Variants of a minibinder against an Hpt domain-containing protein

The target was an Hpt domain-containing protein from Roseobacteraceae.

Target sequence: MINWDRVTELREEIGPEDFAEVVEIFLEEVEQVTSRLETAPSMASLGADLHFLKGGALNLGFNAFSTLCQAGETSCAEGTPESVDIARILQAYAESKAEFQAQLNA

Starting binder sequence: GDEEYHQMIKQAVKLIKKYKKLDREGARKKEVRAFAKEYHAVFDAMLRKLRKEKAEATDPKLIAKLQLRIDGLEKQERYLDPKAAKLLA

Predicted complex (target, then binder):
Amino acid sequence: MINWDRVTELREEIGPEDFAEVVEIFLEEVEQVTSRLETAPSMASLGADLHFLKGGALNLGFNAFSTLCQAGETSCAEGTPESVDIARILQAYAESKAEFQAQLNA
Amino acid sequence: GDEEYHQMIKQAVKLIKKYKKLDREGARKKEVRAFAKEYHAVFDAMLRKLRKEKAEATDPKLIAKLQLRIDGLEKQERYLDPKAAKLLA
């Protein structure tokens, strides 16, 4: 689900004193897009949205979520955006976030 | 290299903290416009350098690492864009 080696790498690159703030920024930016996909998805922008989500997911080490975003981005590039399982992508994000926050609070 | 990137991250976090101070203090629109010009210039310079390094790289692992760094800095800039716009509204 989560690449914890990447999370450790990110923490080391940013510094422990700023890590929580940068993570909050990444989550907020991702959630601006996931909220829109949940309430008002646009087939015209779906590929760009999934590309944006993939970048945030890879930075946070959300590997399962990033894999689904990549698959959806590929479907959009092939001209089949309607085949993208948006609900599954949103569920993978929610599961990844829950696991991520539970482990950081442990 | 890695040290230069760490300084880029510190600079980006400093700009985000500056936004939070301007928001908290009810900064005047002139100050917000100056801040917007500042952070766009800073992020543009950092991203230009990383994108040049990526374009010159041939090692796939280095290319992937530089892409992660570009993506992260882009998100920090995009975090600020709507927030600065709201303060100017």

All structures and effects described here were predicted computationally, and none was measured in an experiment.

1. Arg78Lys, in helix 3 of the starting binder, was predicted to diminish binding. Arg78 had rested against target Phe52, whereas the variant could not be placed reliably on the target. Since lysine kept the charge, arginine's reach or flat guanidinium group may have mattered beside the aromatic ring.

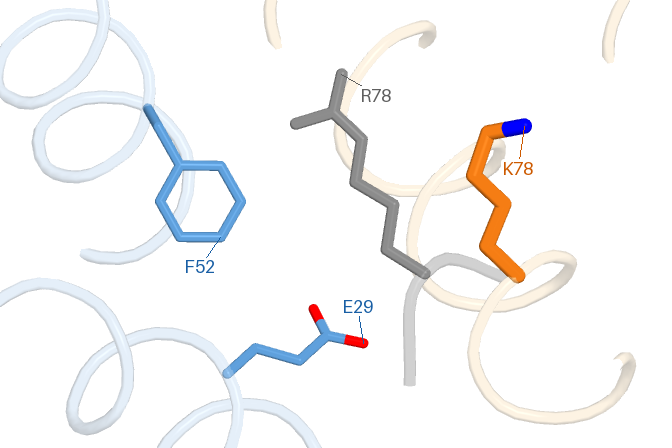
Arg78Lys, with the old side chain in gray, the new one in orange, and target Glu29 and Phe52 in blue. Dashes in these pictures mark polar contacts in a single prediction; the text counts only contacts that most of the models share.

2. Tyr79Phe, in helix 3, also diminished predicted binding. Tyr79 had lain against target Ile25, Glu28 and Glu29, and without its hydroxyl the binding mode became uncertain. A ring with a polar tip may suit this partly acidic patch.

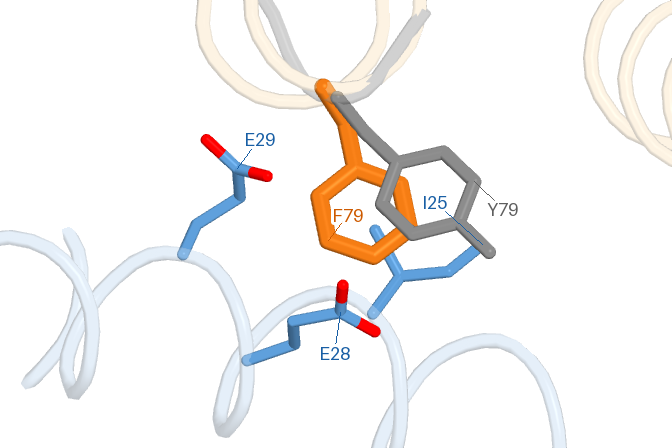
Tyr79Phe superimposed on the earlier pose, with target Ile25, Glu28 and Glu29.

3. Together, Arg78Asp and Tyr79Gln were predicted to diminish binding, and no dependable complex emerged. The pair removed a ring and put negative charge near target glutamates, although the two effects could not be separated.

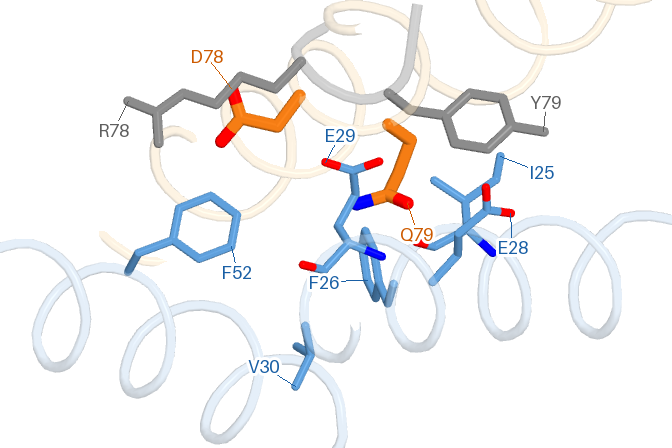
Arg78Asp and Tyr79Gln overlaid on the earlier pose, near target Ile25, Glu28, Glu29 and Phe52.

4. With Lys20Leu, in helix 1, predicted binding diminished. Lys20 had formed a salt bridge with target Glu21, which leucine could not supply, and the binder's placement became unclear. The starting binder remained the current lead.

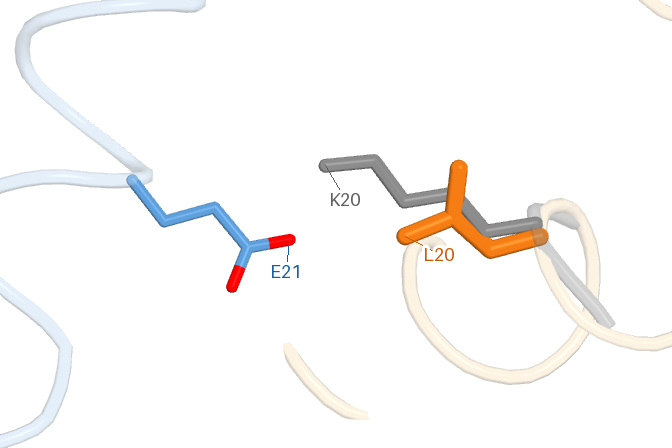
Lys20Leu superimposed on the earlier pose, beside target Glu21.

5. Gln76Leu, in helix 3, was predicted to boost binding greatly. Glutamine had only grazed target Ile25 and Phe26, whereas leucine packed against both, probably covering this hydrophobic patch better than a polar amide could. This design became the current lead.

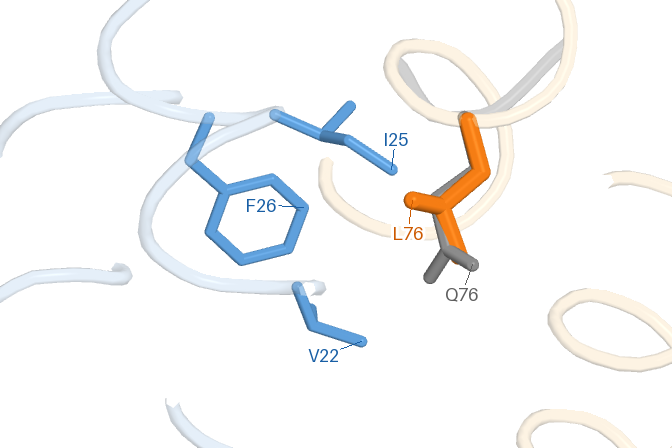
Gln76Leu with target Val22, Ile25 and Phe26.

6. Asp71Leu, in helix 3 of the current lead, sharply diminished predicted binding. Aspartate had sat against target Gly55, but leucine merely brushed Gly55, Leu58 and Asn59. Binder Leu68 and Tyr79 also lost packing with target Asn59 and Glu28, respectively, suggesting that the helix was less well seated.

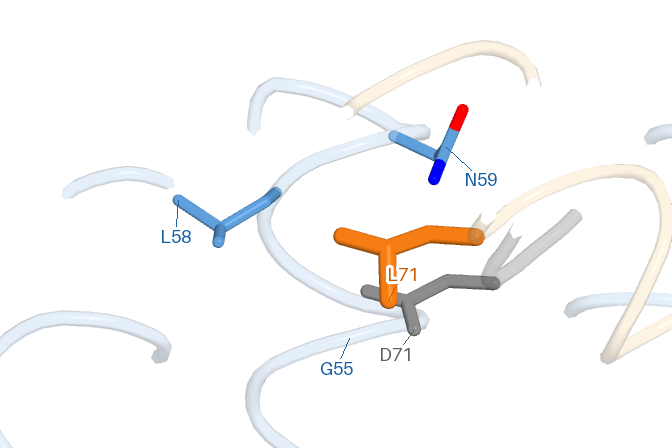
Asp71Leu with target Gly55, Leu58 and Asn59.

7. Leu76Phe was predicted to diminish binding substantially. The ring kept contact with target Phe26 but exchanged Ile25 for Val22, and binder Lys75 came away from target Gly56. Hydrophobicity alone seemed insufficient here, with leucine's smaller, branched shape probably fitting better.

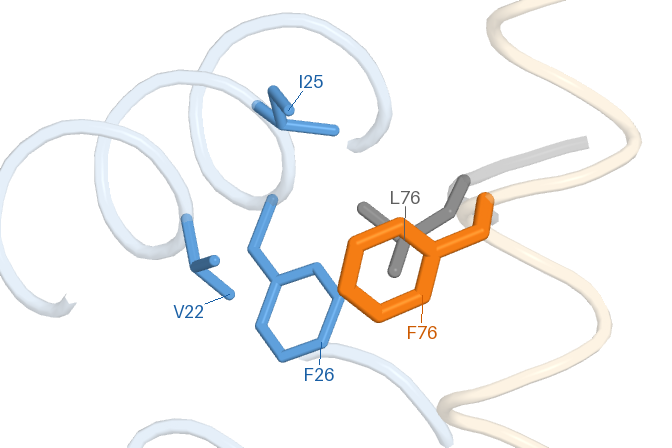
Leu76Phe beside target Val22, Ile25 and Phe26.

8. Predicted binding was greatly diminished by Arg78Leu. Arginine's packing on target Phe52 gave way to marginal contact with Phe52 and Glu29, and binder Leu68 lost its packing and backbone hydrogen bond with target Asn59. Leucine, like the lysine of design 1, lacked the guanidinium group that may suit this aromatic and acidic site.

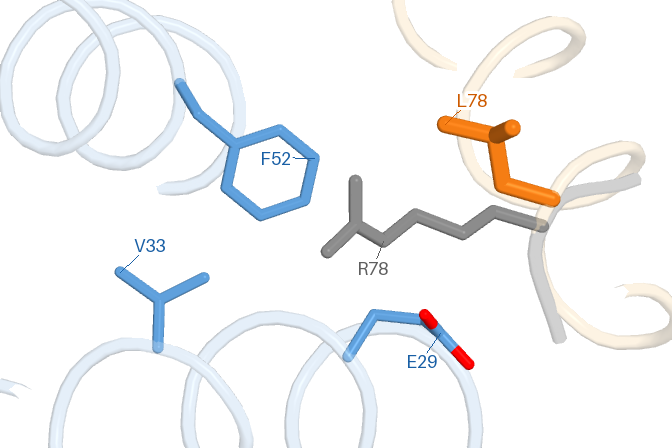
Arg78Leu with target Glu29, Val33 and Phe52.

9. Lys20Arg was predicted to diminish binding severely. The salt bridge to target Glu21 disappeared, arginine made only glancing contact with target Glu29, and the binder shifted position. Together with design 4, this suggested that both the charge and the shape of lysine mattered.

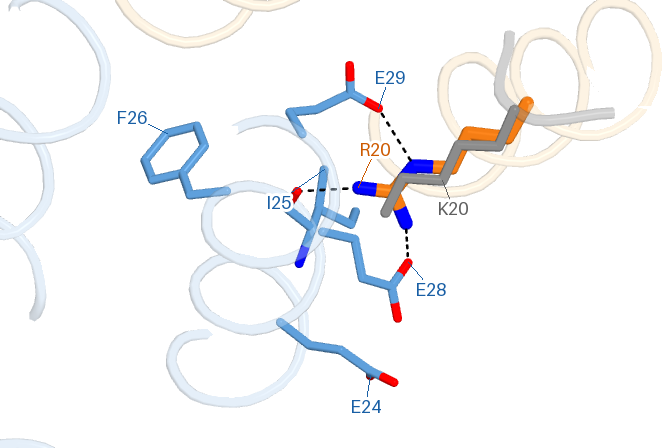
Lys20Arg, with the old binder overlaid on the new pose, near target Glu24, Ile25, Glu28 and Glu29.

10. Combining Leu76Phe with Arg78Met strongly diminished predicted binding. Phe76 touched target Val22, Ile25 and Phe26, and Met78 retained target Phe52, but binder His6 and Arg69 lost their hydrogen bond and salt bridge, respectively, to target Glu13. Because Leu76Phe alone had caused a large decline, the effect of methionine remained unresolved.

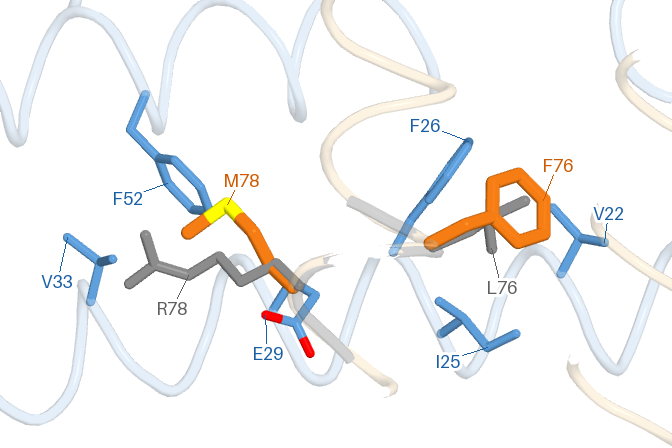
Leu76Phe and Arg78Met with target Val22, Ile25, Phe26 and Phe52.

11. Lys75Val, in helix 3, was predicted to boost binding. Lysine had contacted target Phe26, Phe52 and Gly56 and donated a hydrogen bond to the Phe52 backbone. Valine gave up that bond and Gly56, but kept both rings and added target Glu29. It may have avoided the cost of partly burying a charge. The current lead now carried Val75 and Leu76.

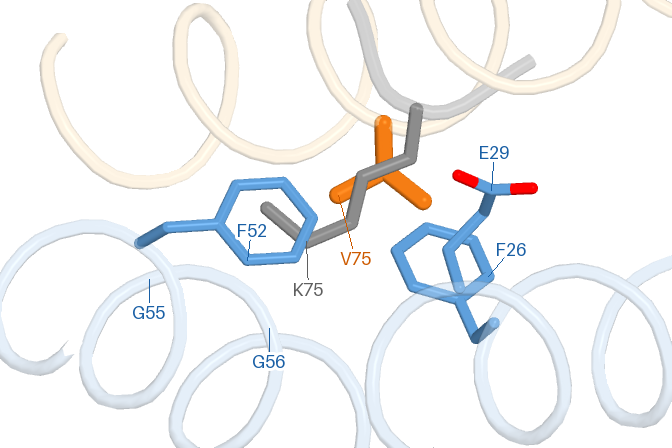
Lys75Val among target Phe26, Glu29, Phe52 and Gly56.

12. Lys17Arg, in helix 1, left predicted binding essentially unchanged. Lysine had paired with target Asp18, and arginine bridged both Asp18 and Glu21. Either positive side chain appeared adequate, and the edit was not kept.

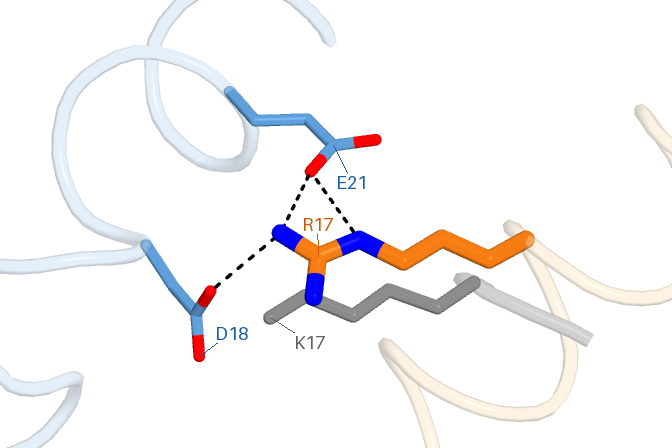
Lys17Arg with target Asp18 and Glu21.

13. Asp71Met was predicted to diminish binding. Methionine preserved the contact with target Gly55, but binder Arg78 lost a salt bridge to target Glu29. As in design 6, binder Leu68 stopped packing against target Asn59, so the cost may have arisen at neighboring positions.

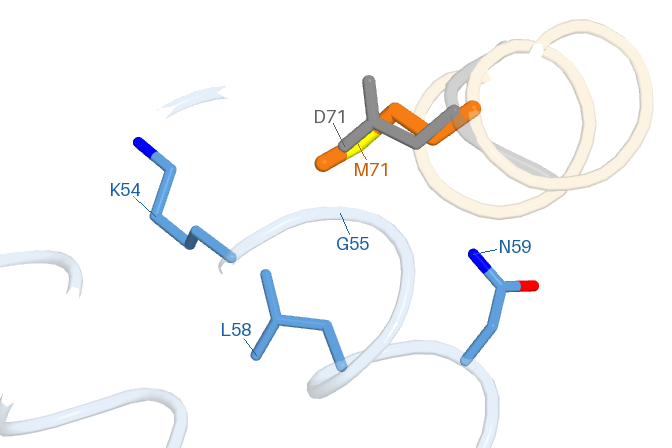
Asp71Met with target Lys54, Gly55, Leu58 and Asn59.

14. Ile9Leu in helix 1 and Pro82Arg in helix 3 jointly boosted predicted binding. Leu9 kept isoleucine's contact with target Ile14 and added Glu13. Pro82 had made no consistent contact, whereas Arg82 packed against target Glu28 and Gln32 and formed salt bridges with Glu28 and Glu29, while binder Arg78 lost its own bridge to Glu29. Charge pairing, added packing or a more regular helix without proline could each have helped, but neither edit was tested alone. Both passed into the current lead.

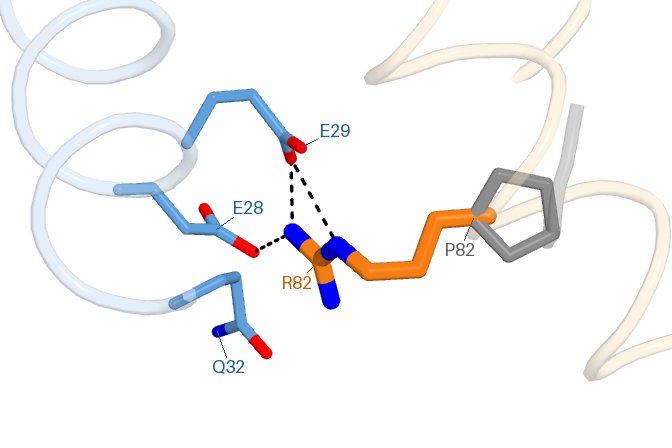
Pro82Arg with target Glu28, Glu29 and Gln32.

15. Val75Met made no appreciable difference to predicted binding. Methionine stayed on target Phe26 and Phe52, and reached Gly56 and Asn59 in place of Glu29. Nonpolar contact with the two rings seemed sufficient, and Val75 was retained.

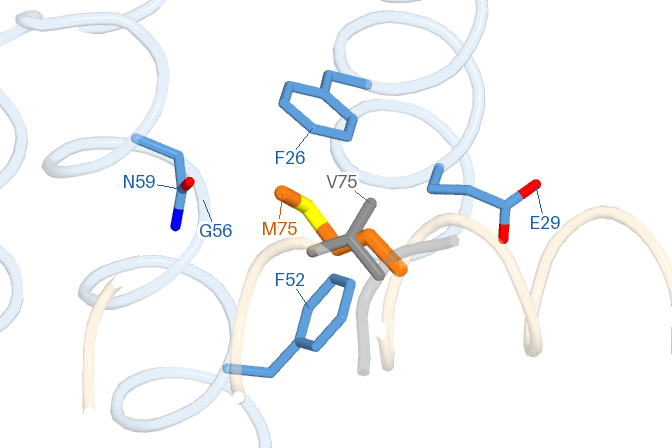
Val75Met among target Phe26, Glu29, Phe52, Gly56 and Asn59.

16. After Asp71Tyr, predicted binding was about the same. Tyrosine extended the contact from target Gly55 to His51 and Leu58. Unlike leucine and methionine in earlier backgrounds, it left binder Leu68 undisturbed, which may explain why it was tolerated. The current lead kept Asp71.

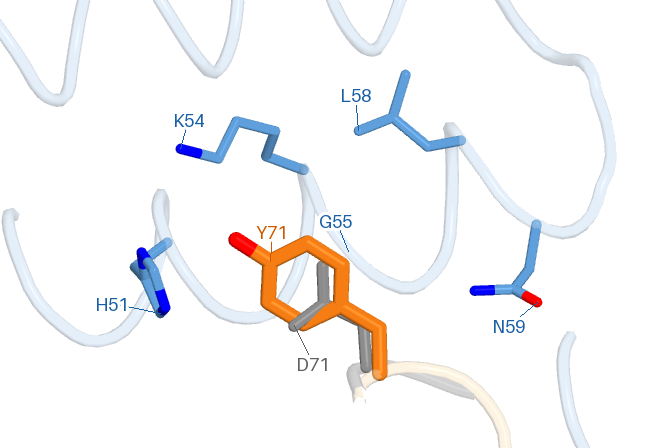
Asp71Tyr with target His51, Gly55 and Leu58.

17. Val13Ile in helix 1, paired with Lys86Glu in helix 3, was predicted to leave binding much as it was. Ile13 added target Val22 to valine's contact with Asp18, while binder Leu9 lost target Ile14. Neither residue at binder position 86 engaged the target consistently, and neither edit was carried forward.

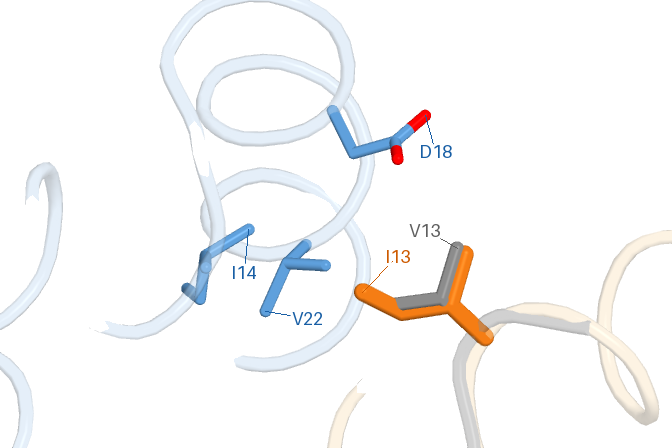
Val13Ile with target Ile14, Asp18 and Val22.

Design 14 ranked best overall. It carried Ile9Leu, Lys75Val, Gln76Leu and Pro82Arg, had a confidently modelled interface, and was predicted to bind far better than the starting binder.

Final binder sequence: GDEEYHQMLKQAVKLIKKYKKLDREGARKKEVRAFAKEYHAVFDAMLRKLRKEKAEATDPKLIAKLQLRIDGLEVLERYLDRKAAKLLA

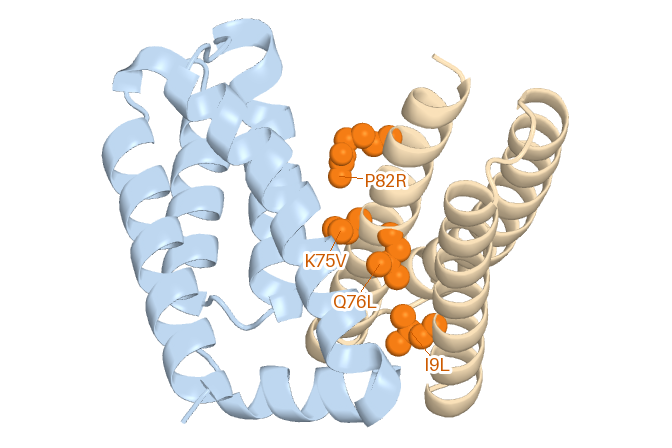
The final complex, with the target in pale blue, the binder in pale orange, and side chains that differ from the start as orange spheres.

Overall, the predictions favored nonpolar, nonaromatic side chains where binder helix 3 met the target's phenylalanines: leucine at 76 against Phe26, and valine or methionine at 75 against Phe26 and Phe52. Beside these, they favored binder Arg78 on target Phe52, despite the nearby like charge of target Arg36, and binder Tyr79 on target Ile25 and Glu29. Binder Leu68 held target Asn59, an arrangement compatible with aspartate or tyrosine at binder position 71.

The target's acidic residues were best met by positive side chains: lysine or arginine at 17 for Asp18 and Glu21, lysine at 20 for Glu21, and Arg82 and Lys83 near Glu28, with Arg82 assessed only alongside Leu9. The predictions disfavored glutamine or phenylalanine at 76, lysine at 75, leucine or methionine at 71, and even conservative replacements of binder Lys20, Arg78 and Tyr79.